Q: The target is an NlpC/P60 family protein from Eubacteriales, possibly just one domain, and the binder is a nanobody.

Target sequence: MGNPYRYGGTSLTNGTDCSGFTMSIFKKFGISLPRTSSEQSRTGKKISVSDARAGDLIFYGSGGHVSHVALCIGGGRVVHASNRKDGIKTSNIYYRTPICARRVID

Starting nanobody: QVQLVESGGGLVQAGGSLRLSCAASGFTLDDYIVYWYRQAPGKEREWVAAILLEFNITEYADSVKGRFTISRDNAKNTVYLQMNSLKPEDTAVYYCYVLGRHSYWGQGTQVTVSA

How does this design sit?

A: Every structure and binding change here is a computational prediction, not an observation. Numbering runs sequentially along each chain, without an antibody scheme. The nanobody's Tyr35, Leu52 and Glu59 gather around target Ile73, with Glu59 also salt-bridging target Arg77. Its Asp31 and Glu54 pair with target Lys28, Phe55 rests against target Leu12, Phe21 and Ile25, and CDR3 reaches target Phe29, Ala54 and Ile105. This design is the first incumbent, the best so far, on which each step builds.

Q: Could p.Asp31Glu, in CDR1, give the binder a tighter hold?

A: No, the predicted hold stays similar. The longer acid still touches target Lys28 but loses the salt bridge, suggesting that this pairing contributes little. Asp31 stays.

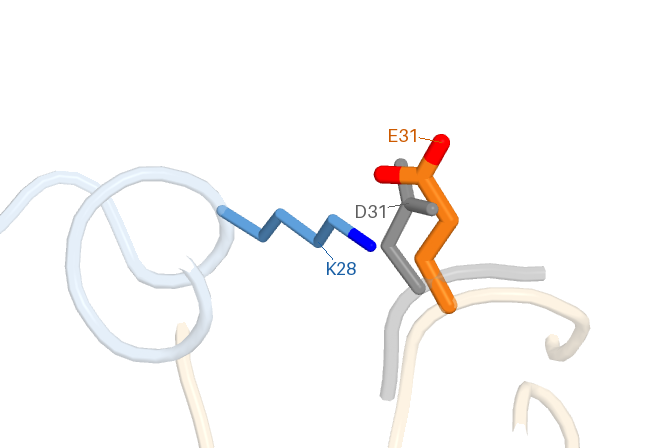
The p.Asp31Glu mutation beside target Lys28, with the old side chain gray, the new one orange and target residues blue. In every panel, a dashed line is a polar contact in that particular model; the text counts only contacts that most of the models share.

Q: Is p.Tyr35Ser, in CDR1, an upgrade?

A: Yes, a predicted upgrade. Tyrosine lies against target Ala54 and Ile73 and hydrogen-bonds to the Ile73 backbone, whereas serine only grazes Ile73. Elsewhere, binder Tyr32 and Leu52 lose contacts, but Ile33 reaches target Leu71, and framework Trp47 and Tyr60 engage target Arg77. Removing the ring may let the surrounding surface settle better. This becomes the incumbent.

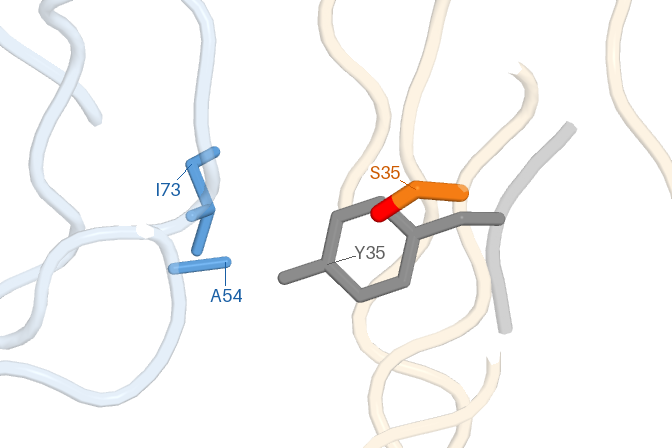
The p.Tyr35Ser mutation with target Ala54 and Ile73.

Q: Is it correct that combining p.Ala50Trp, p.Glu54Trp and p.Glu59Trp in CDR2 with p.Arg101Leu in CDR3 outperforms the incumbent?

A: Incorrect; it is predicted to underperform by a wide margin. The variant cannot be placed reliably, so its contacts are unknown. It removes the acids paired with target Lys28 and Arg77, replaces an arginine touching target Phe29, and adds bulk near target Ile73. Crowding and lost charge pairing are both plausible, but no single mutation can be blamed.

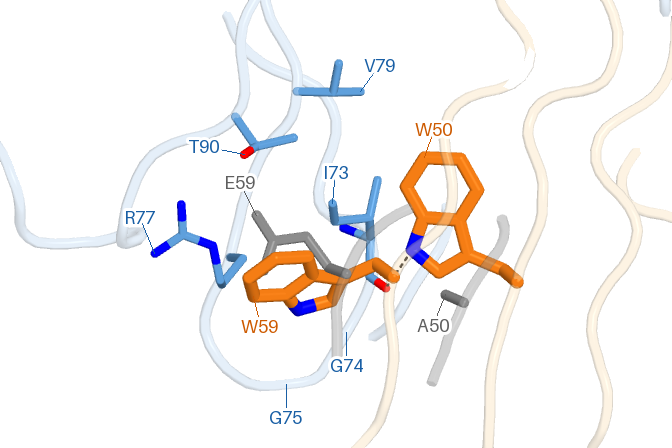
The p.Glu59Trp and p.Ala50Trp mutations with target Ile73, Arg77, Val79 and Thr90.

Q: How is p.Phe55Leu, in CDR2, best categorised: affinity-enhancing, affinity-reducing or affinity-neutral?

A: Affinity-neutral, as modelled. Leucine keeps phenylalanine's contacts with target Phe21 and Ile88 but gives up Leu12 and Ile25, the latter now met by binder Glu54. This hydrophobic patch apparently does not require a ring. Phe55 stays.

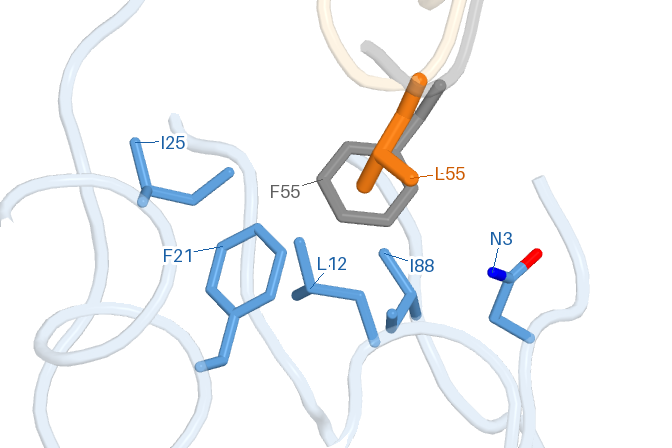
The p.Phe55Leu mutation with target Leu12, Phe21, Ile25 and Ile88.

Q: Verdict on p.Leu99Gly, in CDR3?

A: Strongly detrimental, by prediction. Leucine covers target Ala54 and Ile105, while glycine hardly reaches Ile105. Binder Trp47, Tyr60 and Asp62 also let go of target Arg77. Deleting the side chain probably uncovers a nonpolar surface and loosens the loop, with effects across the interface. Leu99 stays.

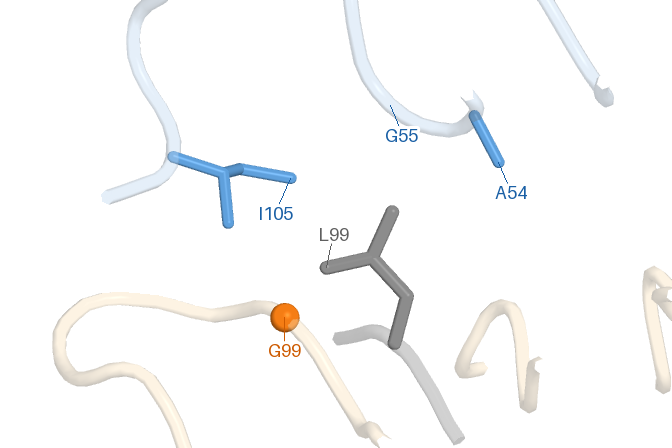
The p.Leu99Gly mutation with target Ala54, Gly55 and Ile105.

Q: Is complex formation favoured or disfavoured by p.Glu59Ile, in CDR2?

A: Heavily disfavoured in the prediction. Glutamate touches target Ile73, salt-bridges Arg77 and hydrogen-bonds to Thr90. Isoleucine lies against target Lys89 and Thr90 but can form neither polar bond, and binder Tyr60 and Asp62 lose their links to Arg77 too. The carboxylate seems to anchor that network, and Glu59 stays.

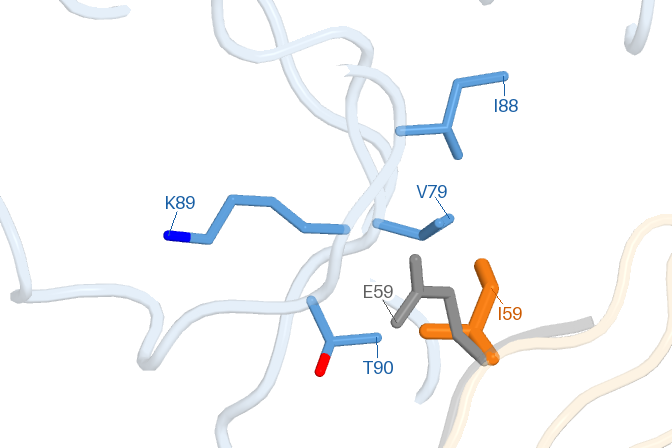
The p.Glu59Ile mutation with target Val79, Ile88, Lys89 and Thr90, the old binder laid onto the new pose.

Q: Could p.Glu54Tyr, p.Phe55Asp and p.Glu59Gln in CDR2, plus p.Gly100Ala in CDR3, tighten the hold?

A: No, the predicted hold is much looser. Tyr54 trades the salt bridge with target Lys28 for contact with Leu12 and Thr13. Asp55 leaves the hydrophobic patch and skims the target's N-terminus. Gln59 keeps the hydrogen bond to target Thr90 but loses Arg77, while Ala100, like glycine, makes only faint contact. Several losses coincide, so their shares are unknown. The incumbent stands.

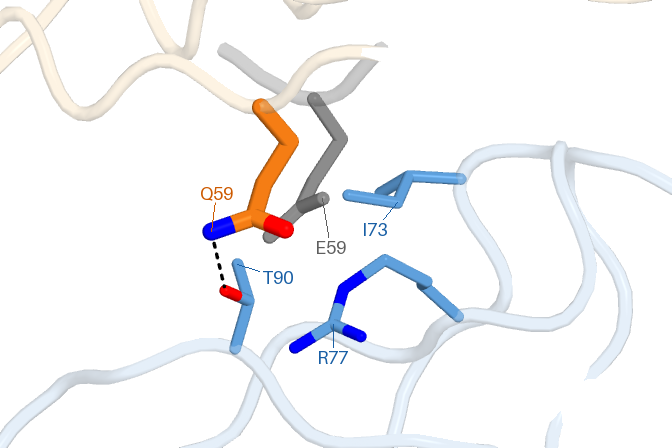
The p.Glu59Gln mutation with target Ile73, Arg77 and Thr90.

Q: Is the set of p.Phe55Ile and p.Ile57Phe in CDR2, with p.Leu99Val and p.Gly100Arg in CDR3, an upgrade?

A: No, a predicted downgrade. Ile55 retains only target Phe21, and Val99 only target Ile105. Phe57 extends from target Val79 to Lys89 and Thr90, and Arg100 touches target Phe29 and hydrogen-bonds to the Lys28 backbone. CDR3 also gains contacts with target Asp106, while binder Glu54 loses its salt bridge. Thinner coverage at 55 and 99 may outweigh the additions, though neither is isolated.

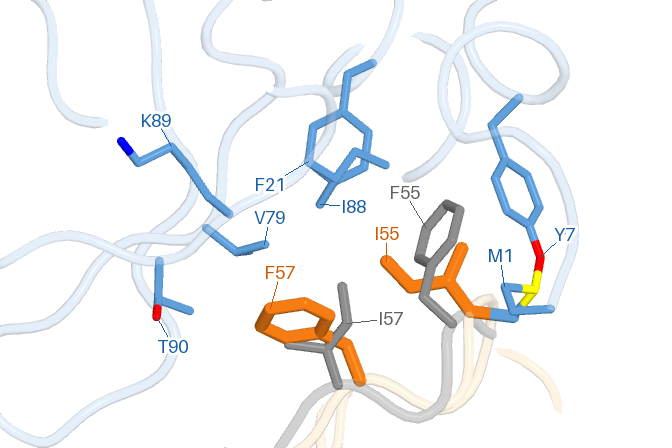
The p.Phe55Ile and p.Ile57Phe mutations with target Phe21, Val79, Ile88, Lys89 and Thr90.

Q: Is it correct that p.Ser35Gly in CDR1, p.Phe55Trp in CDR2, and p.Leu99Ile and p.Ser103Gly in CDR3 together outperform the incumbent?

A: Incorrect; predicted performance is on par. Gly35 has no lasting contact, and Gly103 loses serine's hydrogen bond to the target Asp106 backbone. Trp55 still covers target Phe21, Ile25 and Ile88, while Ile99 keeps target Ala54 and swaps Ile105 for Phe29 and Ile73. Position 35 stays small and both hydrophobic patches stay occupied, which may explain the tie. Nothing is carried forward.

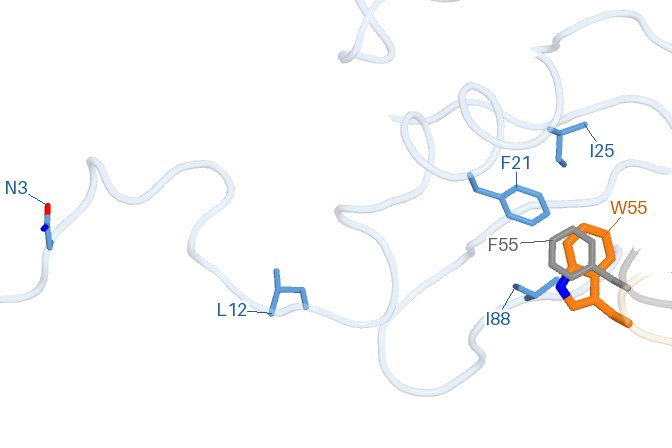
The p.Phe55Trp mutation with target Leu12, Phe21, Ile25 and Ile88.

Q: Which affinity category fits p.Ile33Lys, in CDR1?

A: Sharply affinity-reducing, by prediction. Isoleucine nestles against target Phe29 and Leu71, and with lysine no dependable binding arrangement emerges. The likely cause is the cost of stripping water from a charged group against a nonpolar surface. Ile33 stays.

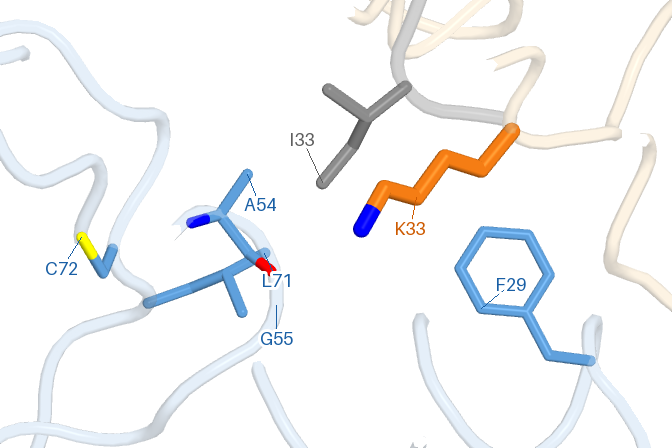
The p.Ile33Lys mutation with target Phe29, Ala54, Gly55, Leu71 and Cys72.

Q: Verdict on p.Ile33Glu, with the opposite charge?

A: Detrimental in the model, though less severely. Glutamate touches target Ile73 instead of Phe29 and Leu71, and binder Tyr60 loses its backbone hydrogen bond to target Arg77. Since both charges do worse than isoleucine, the site appears to prefer a nonpolar residue. Ile33 stays again.

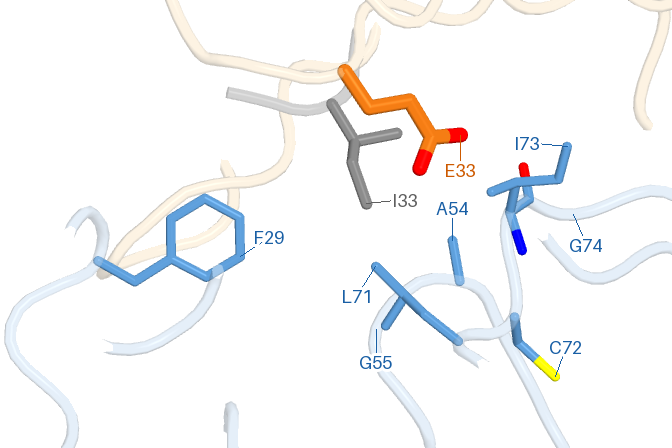
The p.Ile33Glu mutation with target Phe29, Ala54, Leu71 and Ile73.

Q: Is complex formation favoured by p.Phe55His in CDR2 together with p.Leu99Met, p.Gly100Asp and p.Arg101Lys in CDR3?

A: Favoured, according to the prediction. His55 keeps target Leu12, Phe21 and Ile88, exchanging Ile25 for Asn3. Flexible Met99 leaves target Ile105 and spreads across Phe29, Ala54, Gly55 and Leu71, as binder Ile33 withdraws from Leu71. Asp100 meets target Phe29. Lys101 keeps Phe29 and adds target Ile31 and a hydrogen bond between its backbone and that of target Asp106. A closer CDR3 fit is a plausible reason, but the credit belongs to the set. All four enter the incumbent.

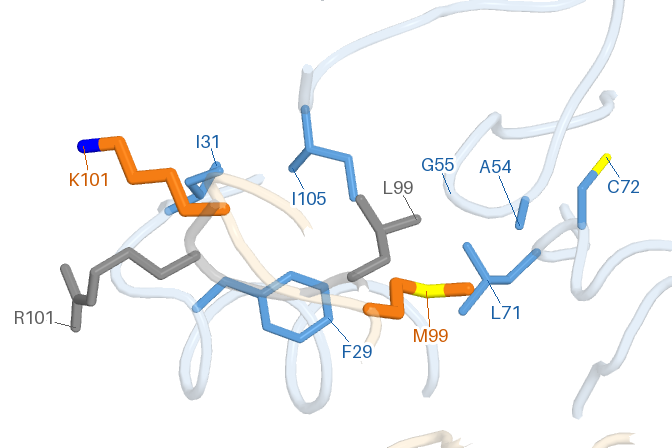
The p.Leu99Met and p.Arg101Lys mutations with target Phe29, Ile31, Ala54, Gly55, Leu71 and Ile105.

Q: Could p.Ile33Arg in CDR1, p.Ile57Arg in CDR2, and p.Tyr97Phe and p.Lys101Arg in CDR3 give a tighter hold?

A: No, a far looser hold is predicted, and the variant's placement is too uncertain to read. In the incumbent, Ile33 and Ile57 touch target Ile73 and Ile88, Tyr97 meets target Ala54, and Lys101 reaches target Phe29, Ile31 and Asp106. Arginines replace two nonpolar contacts. Earlier charges at 33 make that position a suspect, without clearing the others.

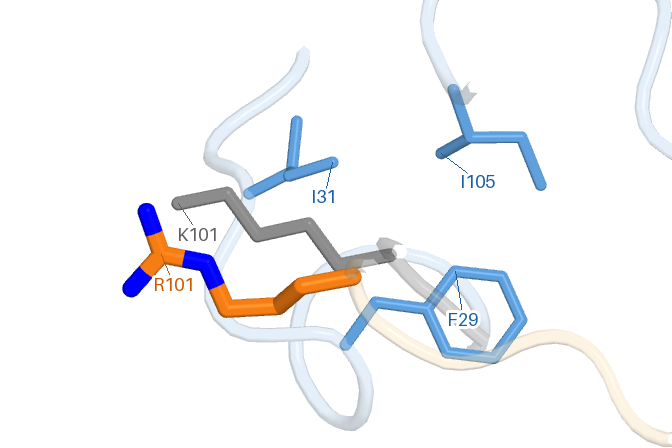
The p.Lys101Arg mutation with target Phe29, Ile31 and Ile105, the variant laid onto the earlier design's pose.

Q: Is p.Ser35Asn in CDR1, with p.Tyr97Phe, p.Asp100Ile and p.Lys101Tyr in CDR3, an upgrade?

A: No, a large predicted downgrade. Asn35 hydrogen-bonds to the target Ile73 backbone, but binder Trp47 loses its own bond there. Phe97 only brushes target Ala54, Ile100 and Tyr101 only skim target Phe29 and Ile105, and the backbone link to target Asp106 disappears. Binder Met99 also slips off target Leu71. Despite being more hydrophobic, this CDR3 seems to fit less closely. The incumbent stands.

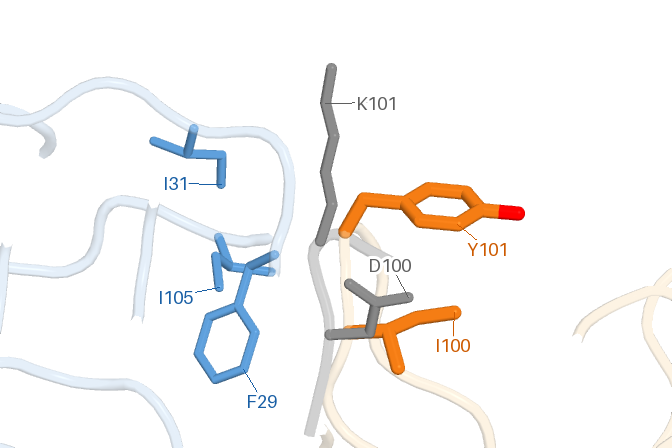
The p.Lys101Tyr and p.Asp100Ile mutations with target Phe29, Ile31 and Ile105.

Q: Is it correct that p.Tyr32Pro and p.Ser35Asp in CDR1, with p.Asp100Tyr and p.Lys101Arg in CDR3, outperform the incumbent?

A: Incorrect; the variant is predicted to underperform. The binder shifts on the target. Pro32 keeps little of tyrosine's contact with target Phe29, and Asp35 brings a charge near target Ala54 and Ile73. Tyr100 and Arg101 both touch Phe29, but position 101 loses target Ile31 and Asp106, and Met99 leaves Phe29 and Leu71. The shift may cause these losses and cannot be traced to one mutation.

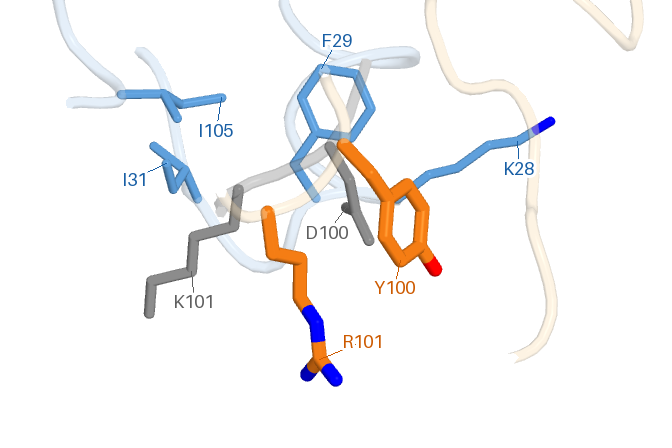
The p.Lys101Arg and p.Asp100Tyr mutations with target Lys28, Phe29, Ile31 and Ile105.

Q: Which affinity category fits p.Tyr32Arg, in CDR1?

A: Affinity-enhancing, as modelled. Tyrosine rests on target Phe29, while arginine only grazes Lys28 and Phe29. Binder Lys65 also comes near the like-charged target Arg77. These contacts do not explain the gain. The variant becomes the incumbent.

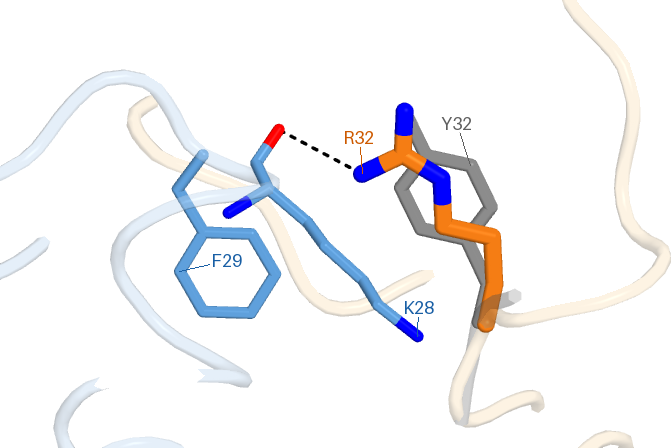
The p.Tyr32Arg mutation with target Lys28 and Phe29.

Q: Verdict on p.Arg32His, at the same position?

A: Detrimental, by prediction. The shorter histidine makes no persistent target contact, and binder Asp100 loses target Phe29. Arginine may help hold the neighbouring CDR3 in place, though that is only an inference. Arg32 stays.

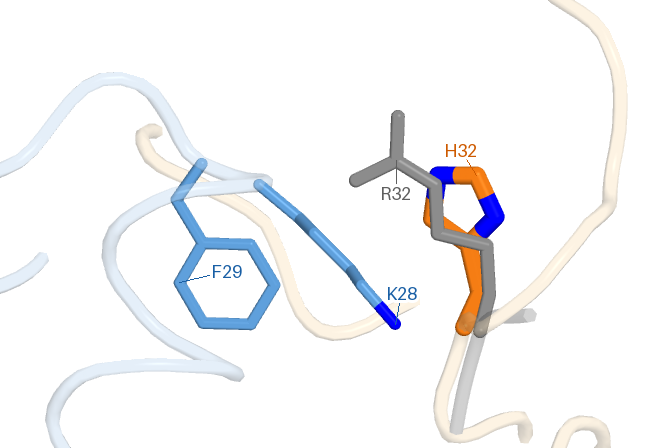
The p.Arg32His mutation with target Lys28 and Phe29.

Q: Which design comes out best overall?

A: The one carrying p.Tyr32Arg, p.Tyr35Ser, p.Phe55His, p.Leu99Met, p.Gly100Asp and p.Arg101Lys. It is predicted to bind far better than the start, with a confidently modelled interface.

Final nanobody: QVQLVESGGGLVQAGGSLRLSCAASGFTLDDRIVSWYRQAPGKEREWVAAILLEHNITEYADSVKGRFTISRDNAKNTVYLQMNSLKPEDTAVYYCYVMDKHSYWGQGTQVTVSA

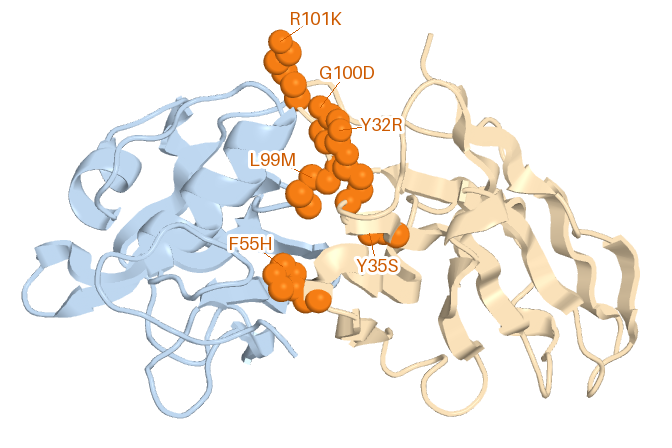
The whole final complex, with the target pale blue, the binder pale orange and side chains that differ from the start as orange spheres.

Q: What does this target want from a binder?

A: The predictions favour a polar anchor alongside well-covered hydrophobic patches. The anchor is binder Glu59, bonded to target Arg77 and Thr90, with framework Trp47, Tyr60 and Asp62 also engaging Arg77. Position 99 calls for a sizeable nonpolar side chain, such as methionine spanning target Phe29, Ala54, Gly55 and Leu71. Position 33 prefers isoleucine to a charge, and 35 does well with a small serine.

Position 55, facing target Phe21 and Ile88, is more forgiving, accepting leucine alone and tryptophan or histidine within larger sets. Asp100 and Lys101 suit the region around target Phe29, Ile31 and Asp106, although neither is tested alone. Arginine is favoured at 32, for unclear reasons.

The predictions argue against charging position 33, emptying 99 or removing the acid at 59. They also caution against judging a mutation by its own contacts, since both Ser35 and Arg32 improve the design while touching the target only lightly.